# Designing a minibinder against acyl carrier protein AcpXL

The target was the acyl carrier protein AcpXL from Luteibacter.

Target sequence: MNVSPLADHVGEQIIAIVARQTHVEPASLVPEATLKDLGISSLDAIELIFELEEHFDIHFPDEGANFESDSVGHLISAVQAALTAQSGHTGTVV

Starting binder: SPEMKVERFDQLSMNQARKENGGTVSEEDERHIDAIMERRERKLAAKHGVSAADLRAGRLARRAAQ

A model of the two together, with the target as the first chain:
């Protein structure tokens, strides 16, 4: 069992959230696929950002640009970066 | 604040719809965004111990003031 689920399993959690919210097959959520290629509208992408912020308790910059044209890999990297920036020295998020 | 998060996500959604439609938001898109925002408001209300109806009223008032 992995002991650092946030560090090692963020990608898996993001894939599960995306698949659940958009009804896309998890296997089609490869890093190179864009949300647009998967049929995810821009409004659905914004809803996805809301769900990710609530699930991980993070904040994405508003100038995150055009998420529908970003890849799944880029989305995963953005979540990981936000978690790293937030969980560094504090550990008392609530 | 939950009010600020509602405002933020409402503005993000409206701005994106506007961007895709040449600067306008149709009544149909606005209704779609309202449905999405009502779900978000319920989640935020539950998390922060506030009224979802109050969050919705604030969103609609902010839109009407524009």
């Amino acid at each position: 069992m992995n002991v650092s689920p946030l560090a090692d399993h963020v990608g898996e959690q993001i894939i599960a959230i995306v698949a659940r919210q958009t009804h896309v097959e998890p296997a089609s959520l490869v890093p190179e696929a864009t949300l647009k290629d998967l049929g995810i509208s821009s409004l659905d992408a914004i809803e996805l950002i809301f769900e990710l912020e609530e699930h991980f308790d993070i904040h994405f910059p508003d100038e995150g640009a055009n998420f529908e044209s970003d890849s799944v890999g880029h989305l995963i990297s953005a979540v990981q970066a936000a978690l790293t920036a937030q969980s560094g020295h504090t550990g008392t998020v609530v | 604040s939950p009010e600020m998060k509602v405002e933020r996500f409402d503005q993000l959604s409206m701005n994106q719809a506007r961007k895709e439609n040449g600067g306008t938001v149709s009544e149909e898109d606005e209704r779609h965004i309202d449905a999405i925002m009502e779900r978000r408001e319920r989640k935020l209300a539950a998390k922060h111990g506030v009224s979802a109806a109050d969050l919705r009223a604030g969103r609609l008032a902010r839109r009407a003031a524009q």

All structures and changes in binding were computed predictions, and none was checked by experiment.

## Round 1: p.Ile33Met + p.Lys43Gly

The pair p.Ile33Met + p.Lys43Gly was predicted to be neutral for binding. On the binder's second helix, Met33 lay against target Leu43 just as isoleucine had, while Gly43 gave up a salt bridge to target Glu51. That bridge therefore looked dispensable, at least in this pairing. The starting design remained the template, the best design so far and the basis for the next swap.

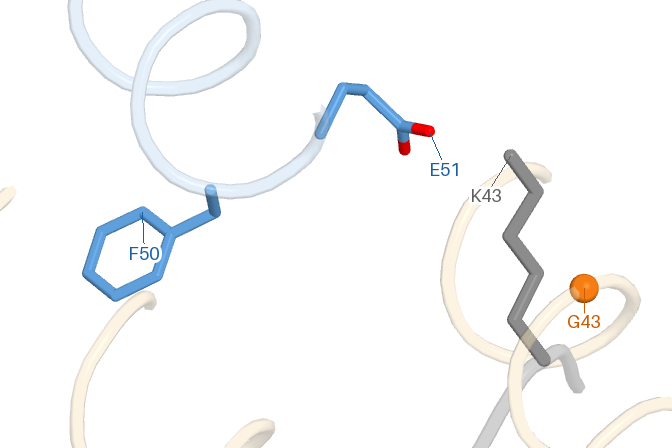
The p.Lys43Gly swap beside target Phe50 and Glu51, with the old side chain in gray, the new residue in orange and target residues in blue. Here and below, any dashes link polar atoms that lie close in one sampled model; only those that persist from model to model count as bonds in the text.

## Round 2: p.Glu3Arg

Relative to the template, p.Glu3Arg made a better predicted binder. Neither side chain at this first-helix position held a steady contact with the target, so direct contacts did not explain the gain. Elsewhere, binder Leu12 moved from target Ile46 to Asp62, and binder Asp29 and His32 picked up target Leu43 and Asp44, respectively. Reversing a negative charge may have suited the acidic target at longer range. Arg3 was carried forward.

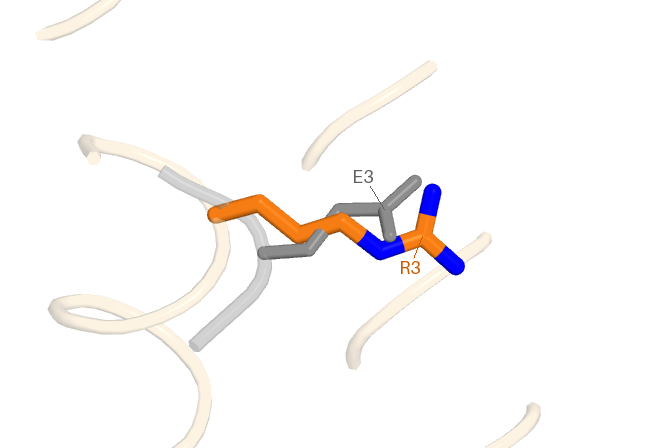
The p.Glu3Arg swap, with no target residue near enough to be drawn.

## Round 3: p.Leu44Arg

Introduced into the template, p.Leu44Arg produced a loss in predicted binding. Leu44, on the second helix, had rested against target Phe50 and Glu54. Arginine formed a salt bridge with Glu54 but left the aromatic ring. The new charge pair was apparently a poor exchange for nonpolar cover over Phe50, and leucine stayed.

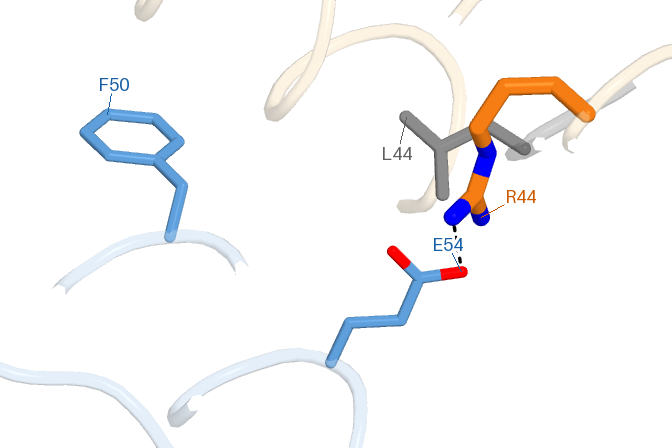
The p.Leu44Arg swap with target Phe50 and Glu54.

## Round 4: p.Phe9Arg + p.Arg40Lys

The combination p.Phe9Arg + p.Arg40Lys was computed to be strongly unfavorable for binding. Phe9, on the first helix, had nestled among target Ile46, Ile49, Phe50 and Glu53. Arg9 left both isoleucines and bonded to target Glu53, Asp62 and the Phe60 backbone, while binder Arg8 lost its bonds to Glu53 and Phe60.

On the second helix, Lys40 kept the salt bridge to target Glu51 but not those to Glu47 and Glu54, and the whole binder shifted. Arg9 may have competed with its neighbor for the same site, though the swaps were not separated. Neither was kept.

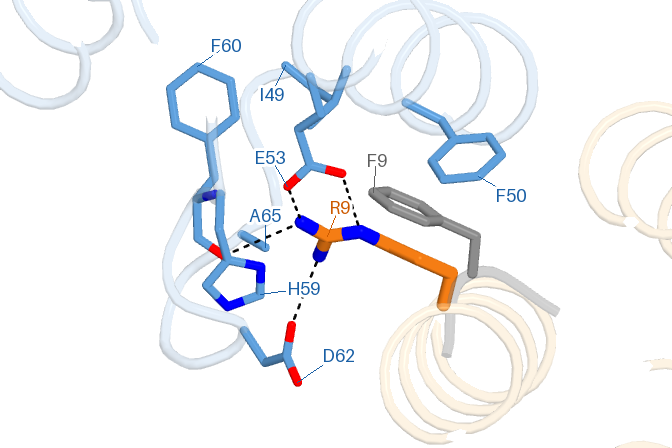
The p.Phe9Arg swap among target Ile49, Phe50, Glu53, Phe60 and Asp62.

## Round 5: p.Leu12Phe

Compared with the template, p.Leu12Phe made a far poorer predicted binder. Phenylalanine preserved this first-helix position's contact with target Asp62 and also reached Phe67, so the contacts alone did not account for the loss. Perhaps the larger, rigid ring fitted badly against that part of the target. Leucine was retained.

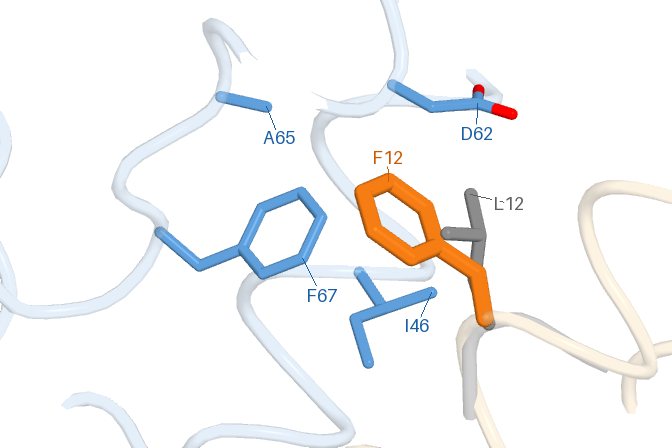
The p.Leu12Phe swap near target Ile46, Asp62, Ala65 and Phe67.

## Round 6: p.Glu20Asp

Placed in the template, p.Glu20Asp produced essentially no change in modelled binding. The shorter acid on the first helix still hydrogen-bonded to target Ser42 and no longer sat close to the like charge of target Glu68. Any relief from repulsion seemed too small to matter, and the template kept Glu20.

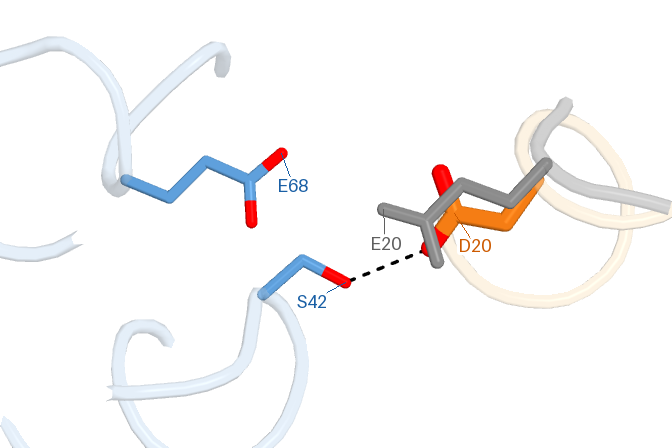
The p.Glu20Asp swap with target Ser42 and Glu68.

## Round 7: p.Arg8Asn

The swap p.Arg8Asn was predicted to be very unfavorable for binding. From the first helix, Arg8 had made salt bridges to target Glu53 and Asp62, leaned on His59 and hydrogen-bonded to the Phe60 backbone. Asparagine, short and uncharged, sustained none of this. Arginine's reach and its guanidinium group appeared to anchor the binder between the target's helix and the adjoining loop. Arg8 stayed.

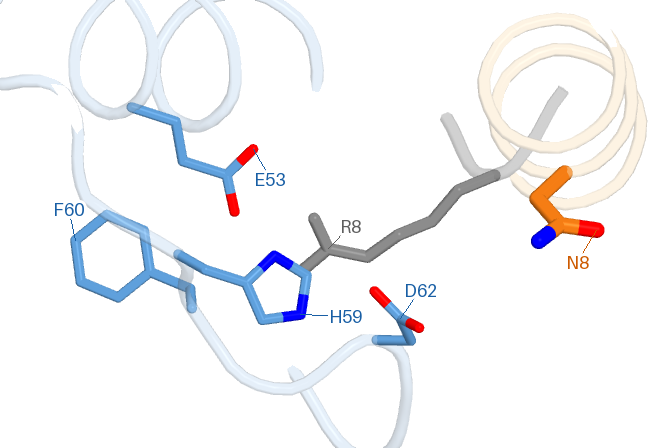
The p.Arg8Asn swap facing target Glu53, His59, Phe60 and Asp62.

## Round 8: p.Arg8Asp + p.Arg40Lys

Against the template, p.Arg8Asp + p.Arg40Lys gave a much poorer binder in the prediction. Asp8 touched target Phe50 in place of arginine's polar network, Lys40 held only the bridge to target Glu51, and the binder settled in a different position. Losing Arg8 could have been enough, judging by the previous round, and an acid would be ill matched to that acidic site. Lysine's share remained unknown, and both swaps were dropped.

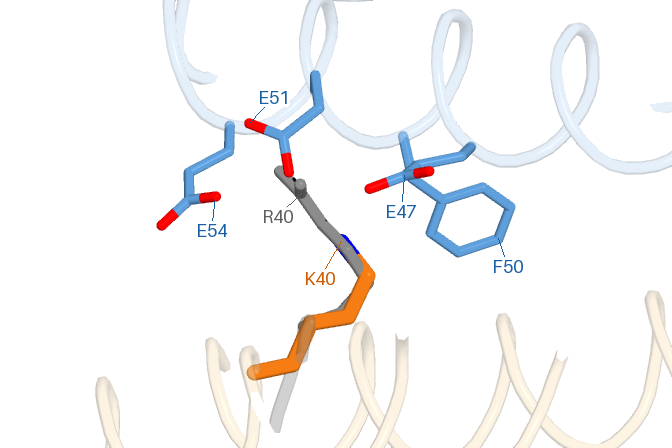
The p.Arg40Lys swap with target Glu47, Phe50, Glu51 and Glu54.

## Round 9: p.Phe9Tyr

Introducing p.Phe9Tyr left predicted binding about level with the template. Tyrosine stayed against target Phe50 and hydrogen-bonded to Glu54, but drew away from Ile46, Ile49 and Glu53. The new polar bond may have offset the lost packing, and either aromatic ring seemed acceptable here. The template retained Phe9.

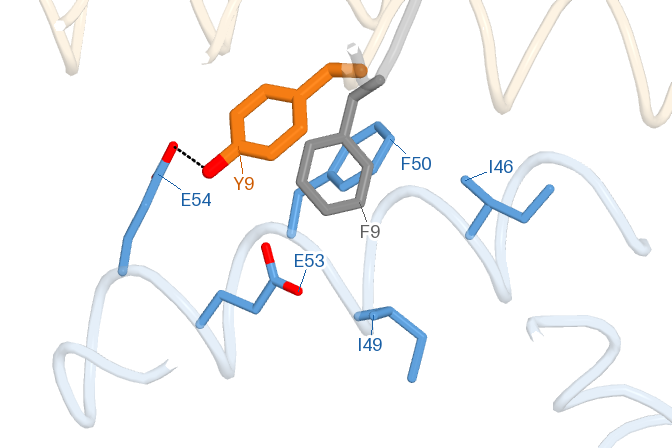
The p.Phe9Tyr swap among target Ile46, Ile49, Phe50, Glu53 and Glu54.

## Round 10: p.Ser13Leu + p.Glu38Asp

Together, p.Ser13Leu + p.Glu38Asp were favorable for predicted binding. Ser13, on the first helix, had only grazed target Leu43 and Ile46, whereas leucine settled against both and reached Phe50. Binder Gln16 also gained contact with target Leu43. Position 38, on the second helix, had no lasting target contact with either acid.

Filling the space over this hydrophobic patch was the likelier cause, although neither swap was tried alone. Both entered the template.

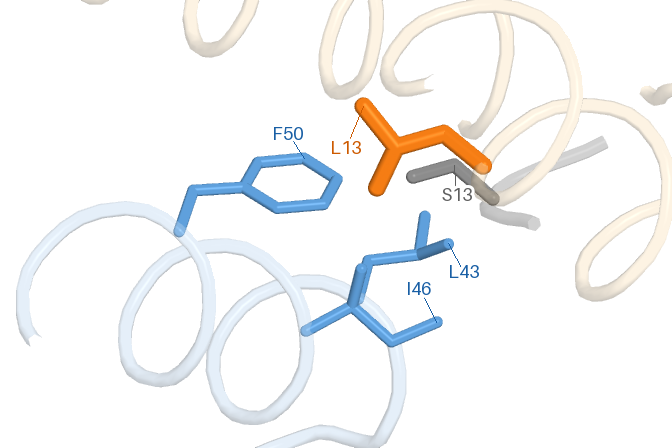
The p.Ser13Leu swap over target Leu43, Ile46 and Phe50.

## Round 11: p.Leu13Met + p.Met14Ile

Relative to the new template, p.Leu13Met + p.Met14Ile made a roughly equivalent predicted binder. Met13 still covered target Leu43 and Ile46, trading Phe50 for Glu47, while binder position 14 engaged the target neither before nor after. This suggested that position 13 could accept another nonpolar side chain of similar size. The pair was not adopted.

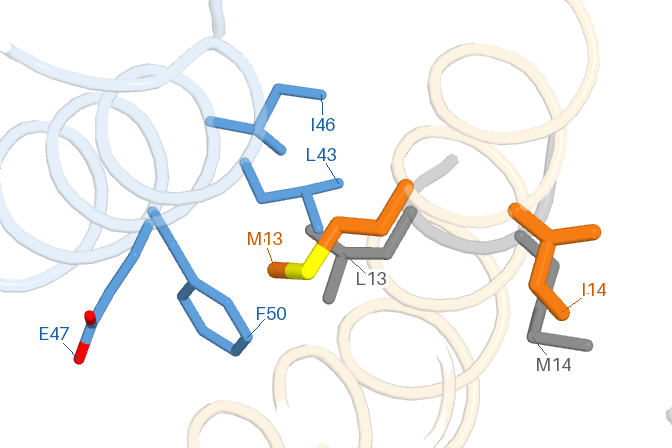
The swaps p.Leu13Met + p.Met14Ile with target Leu43, Ile46, Glu47 and Phe50.

## Round 12: p.His32Arg

In the template, p.His32Arg produced no net change in computed binding. His32, on the second helix, had touched target Leu43 and hydrogen-bonded to Asp44, and arginine kept only the Leu43 contact. Either the hydrogen bond was worth little or the added positive charge made up for it. Histidine remained.

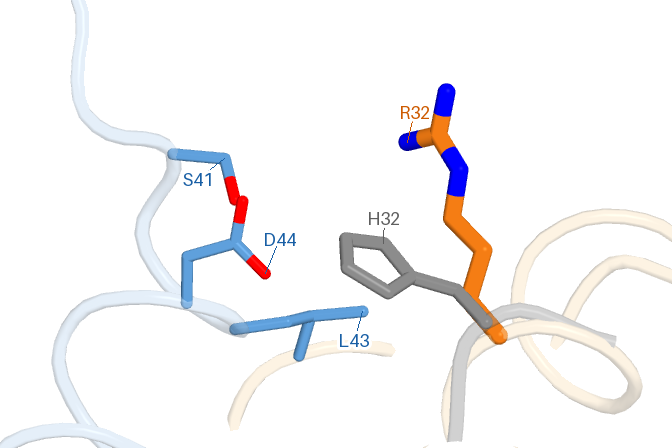
The p.His32Arg swap near target Ser41, Leu43 and Asp44.

## Round 13: p.Glu20Ile

The swap p.Glu20Ile was modelled as neutral for binding. Isoleucine removed the like charge near target Glu68 but merely brushed target Ser42, which hydrogen-bonded to binder Gln16 instead. Taken with the aspartate result, this marked position 20 as fairly tolerant. The template was unchanged.

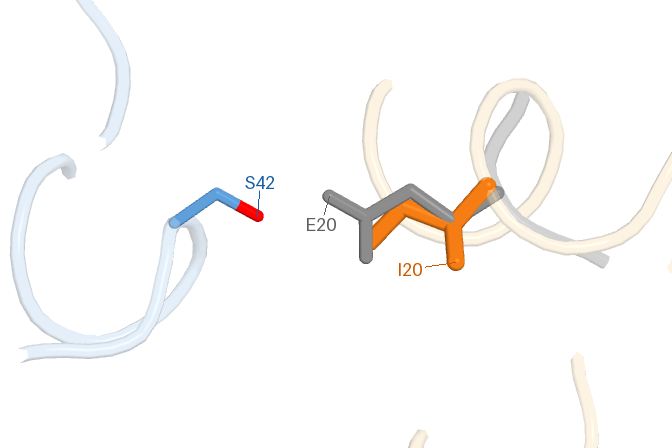
The p.Glu20Ile swap beside target Ser42.

## Round 14: p.Lys43Leu

With p.Lys43Leu, the design was predicted to bind about as well as the template. The salt bridge to target Glu51 gave way to a glancing contact, while binder Met37 gained contact with target Phe50. As with glycine in round 1, removing this bridge carried no evident cost, perhaps because water competes well for such charge pairs. Lys43 stayed.

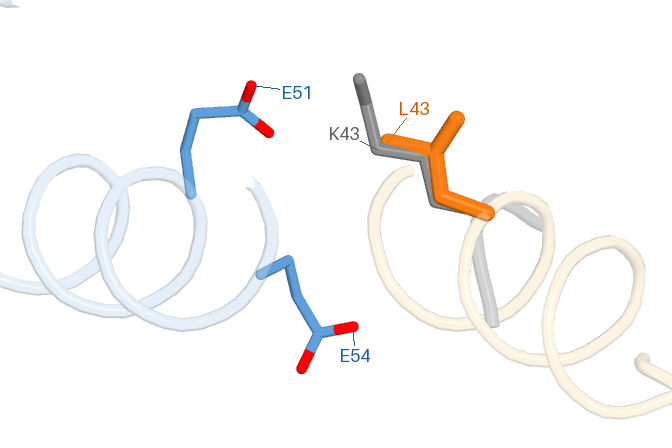
The p.Lys43Leu swap with target Glu51 and Glu54.

## Round 15: p.Gln16Met + p.Ile36Val

Introduced together, p.Gln16Met + p.Ile36Val lowered predicted binding from that of the template. Met16, on the first helix, met the same target residues as glutamine: Ser42, Leu43 and Ile46. On the second helix, the smaller Val36 kept target Glu47 but no longer reached Leu43. That gap was a plausible cause, though a cost from methionine could not be excluded. Both swaps were set aside.

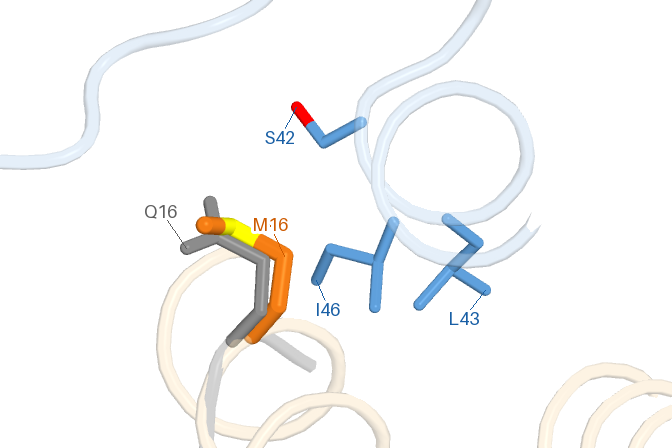
The p.Gln16Met swap against target Ser42, Leu43 and Ile46.

## Round 16: p.Ile36Arg

The swap p.Ile36Arg was unfavorable for computed binding. Arginine kept isoleucine's contacts with target Leu43 and Glu47 and added salt bridges to Asp44 and Glu47. However, binder Asp29 and His32 both came away from target Leu43. Looser packing around that leucine may have outweighed the new charge pairs. Ile36 was retained.

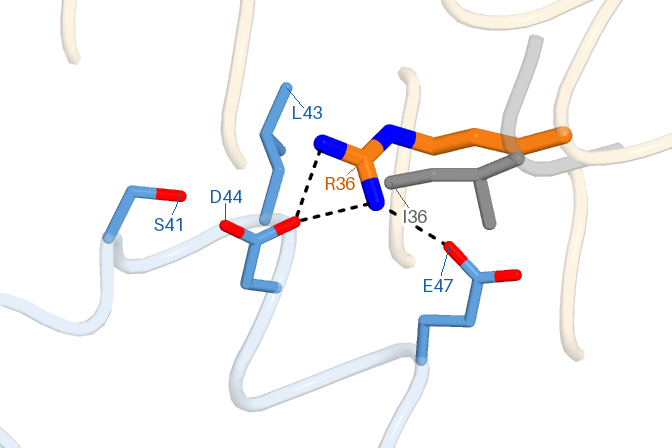
The p.Ile36Arg swap among target Ser41, Leu43, Asp44 and Glu47.

## Round 17: p.Arg8Leu + p.Arg39His

Relative to the template, p.Arg8Leu + p.Arg39His made a far poorer predicted binder. Leu8 found no stable partner, forfeiting the bonds to target Glu53, Phe60 and Asp62. On the second helix, His39 lost arginine's salt bridge to target Glu47. Both swaps may have contributed, but the result matched the earlier replacements of Arg8. Both arginines stayed.

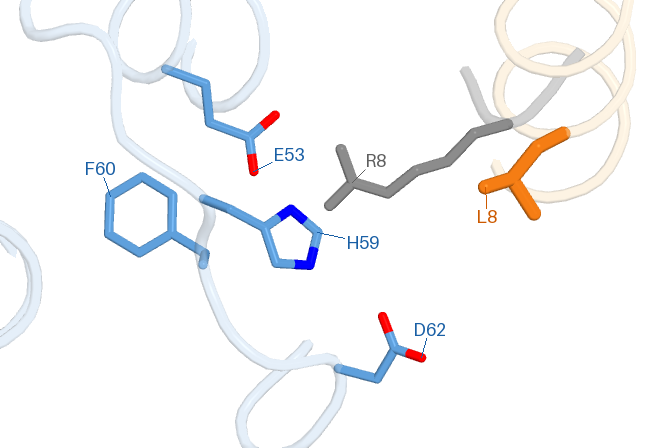
The p.Arg8Leu swap facing target Glu53, His59, Phe60 and Asp62.

## Round 18: p.Ile36Glu

Built into the template, p.Ile36Glu produced a loss in modelled binding. Glutamate set a negative charge beside target Glu47 and let go of Leu43. Binder Asp29 and His32 also left that leucine, and His32 lost its hydrogen bond to target Asp44. Repulsion probably added to the reduced cover of Leu43 seen with valine and arginine. The swap was discarded.

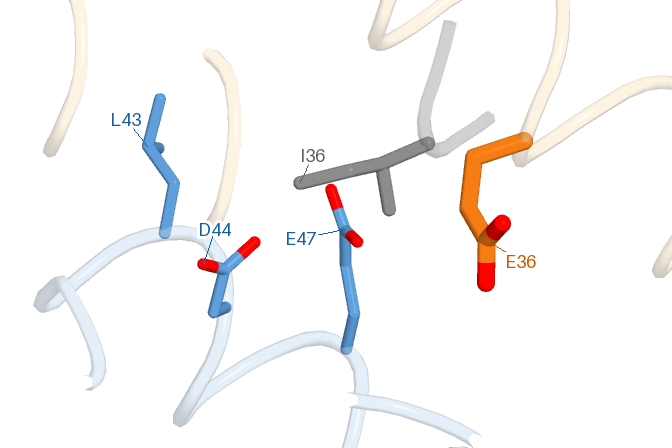
The p.Ile36Glu swap with target Leu43, Asp44 and Glu47.

## Round 19: p.Arg40Ile

The swap p.Arg40Ile was predicted to be favorable for binding. Arg40 had lain against target Phe50 while bridging to Glu47, Glu51 and Glu54, and isoleucine kept only the ring contact. Binder Lys5 and Lys43 also closed onto target Phe50, and Lys5 gained a salt bridge to target Glu53. A compact nonpolar residue may have let the binder enclose the ring without the cost of stripping water from a charge. Ile40 was kept.

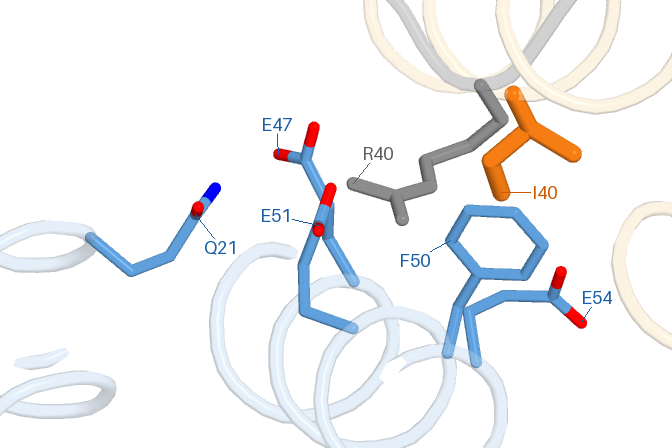
The p.Arg40Ile swap with target Glu47, Phe50, Glu51 and Glu54.

## The final design

The best design carried p.Glu3Arg + p.Ser13Leu + p.Glu38Asp + p.Arg40Ile. It was predicted to bind far better than the starting design, and its interface was modelled with confidence.

Final binder: SPRMKVERFDQLLMNQARKENGGTVSEEDERHIDAIMDRIERKLAAKHGVSAADLRAGRLARRAAQ

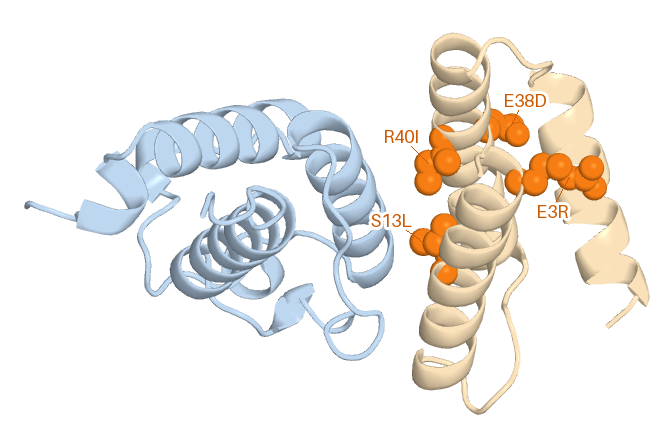
The final complex, with the target in pale blue, the binder in pale orange and side chains that differ from the start as orange spheres.

## What this target wants from a binder

The predictions favored nonpolar cover over target Leu43, Ile46 and Phe50. On the binder, that meant phenylalanine or tyrosine at position 9, leucine or methionine at 13, isoleucine at 36 and 40, and leucine at 44. They also favored arginine at binder position 8, bonded to target Glu53, Asp62 and the Phe60 backbone, and every design lacking it fared far worse. Away from the interface, arginine was preferred to glutamate at position 3, while binder positions 20, 32 and 43 tolerated the swaps tried.

The predictions argued against phenylalanine at binder position 12, either charge at 36, arginine at 44 and, less certainly, arginine at 9. Acidic as this target is, they did not favor salt bridges gained at the expense of packing around its Leu43 and Phe50.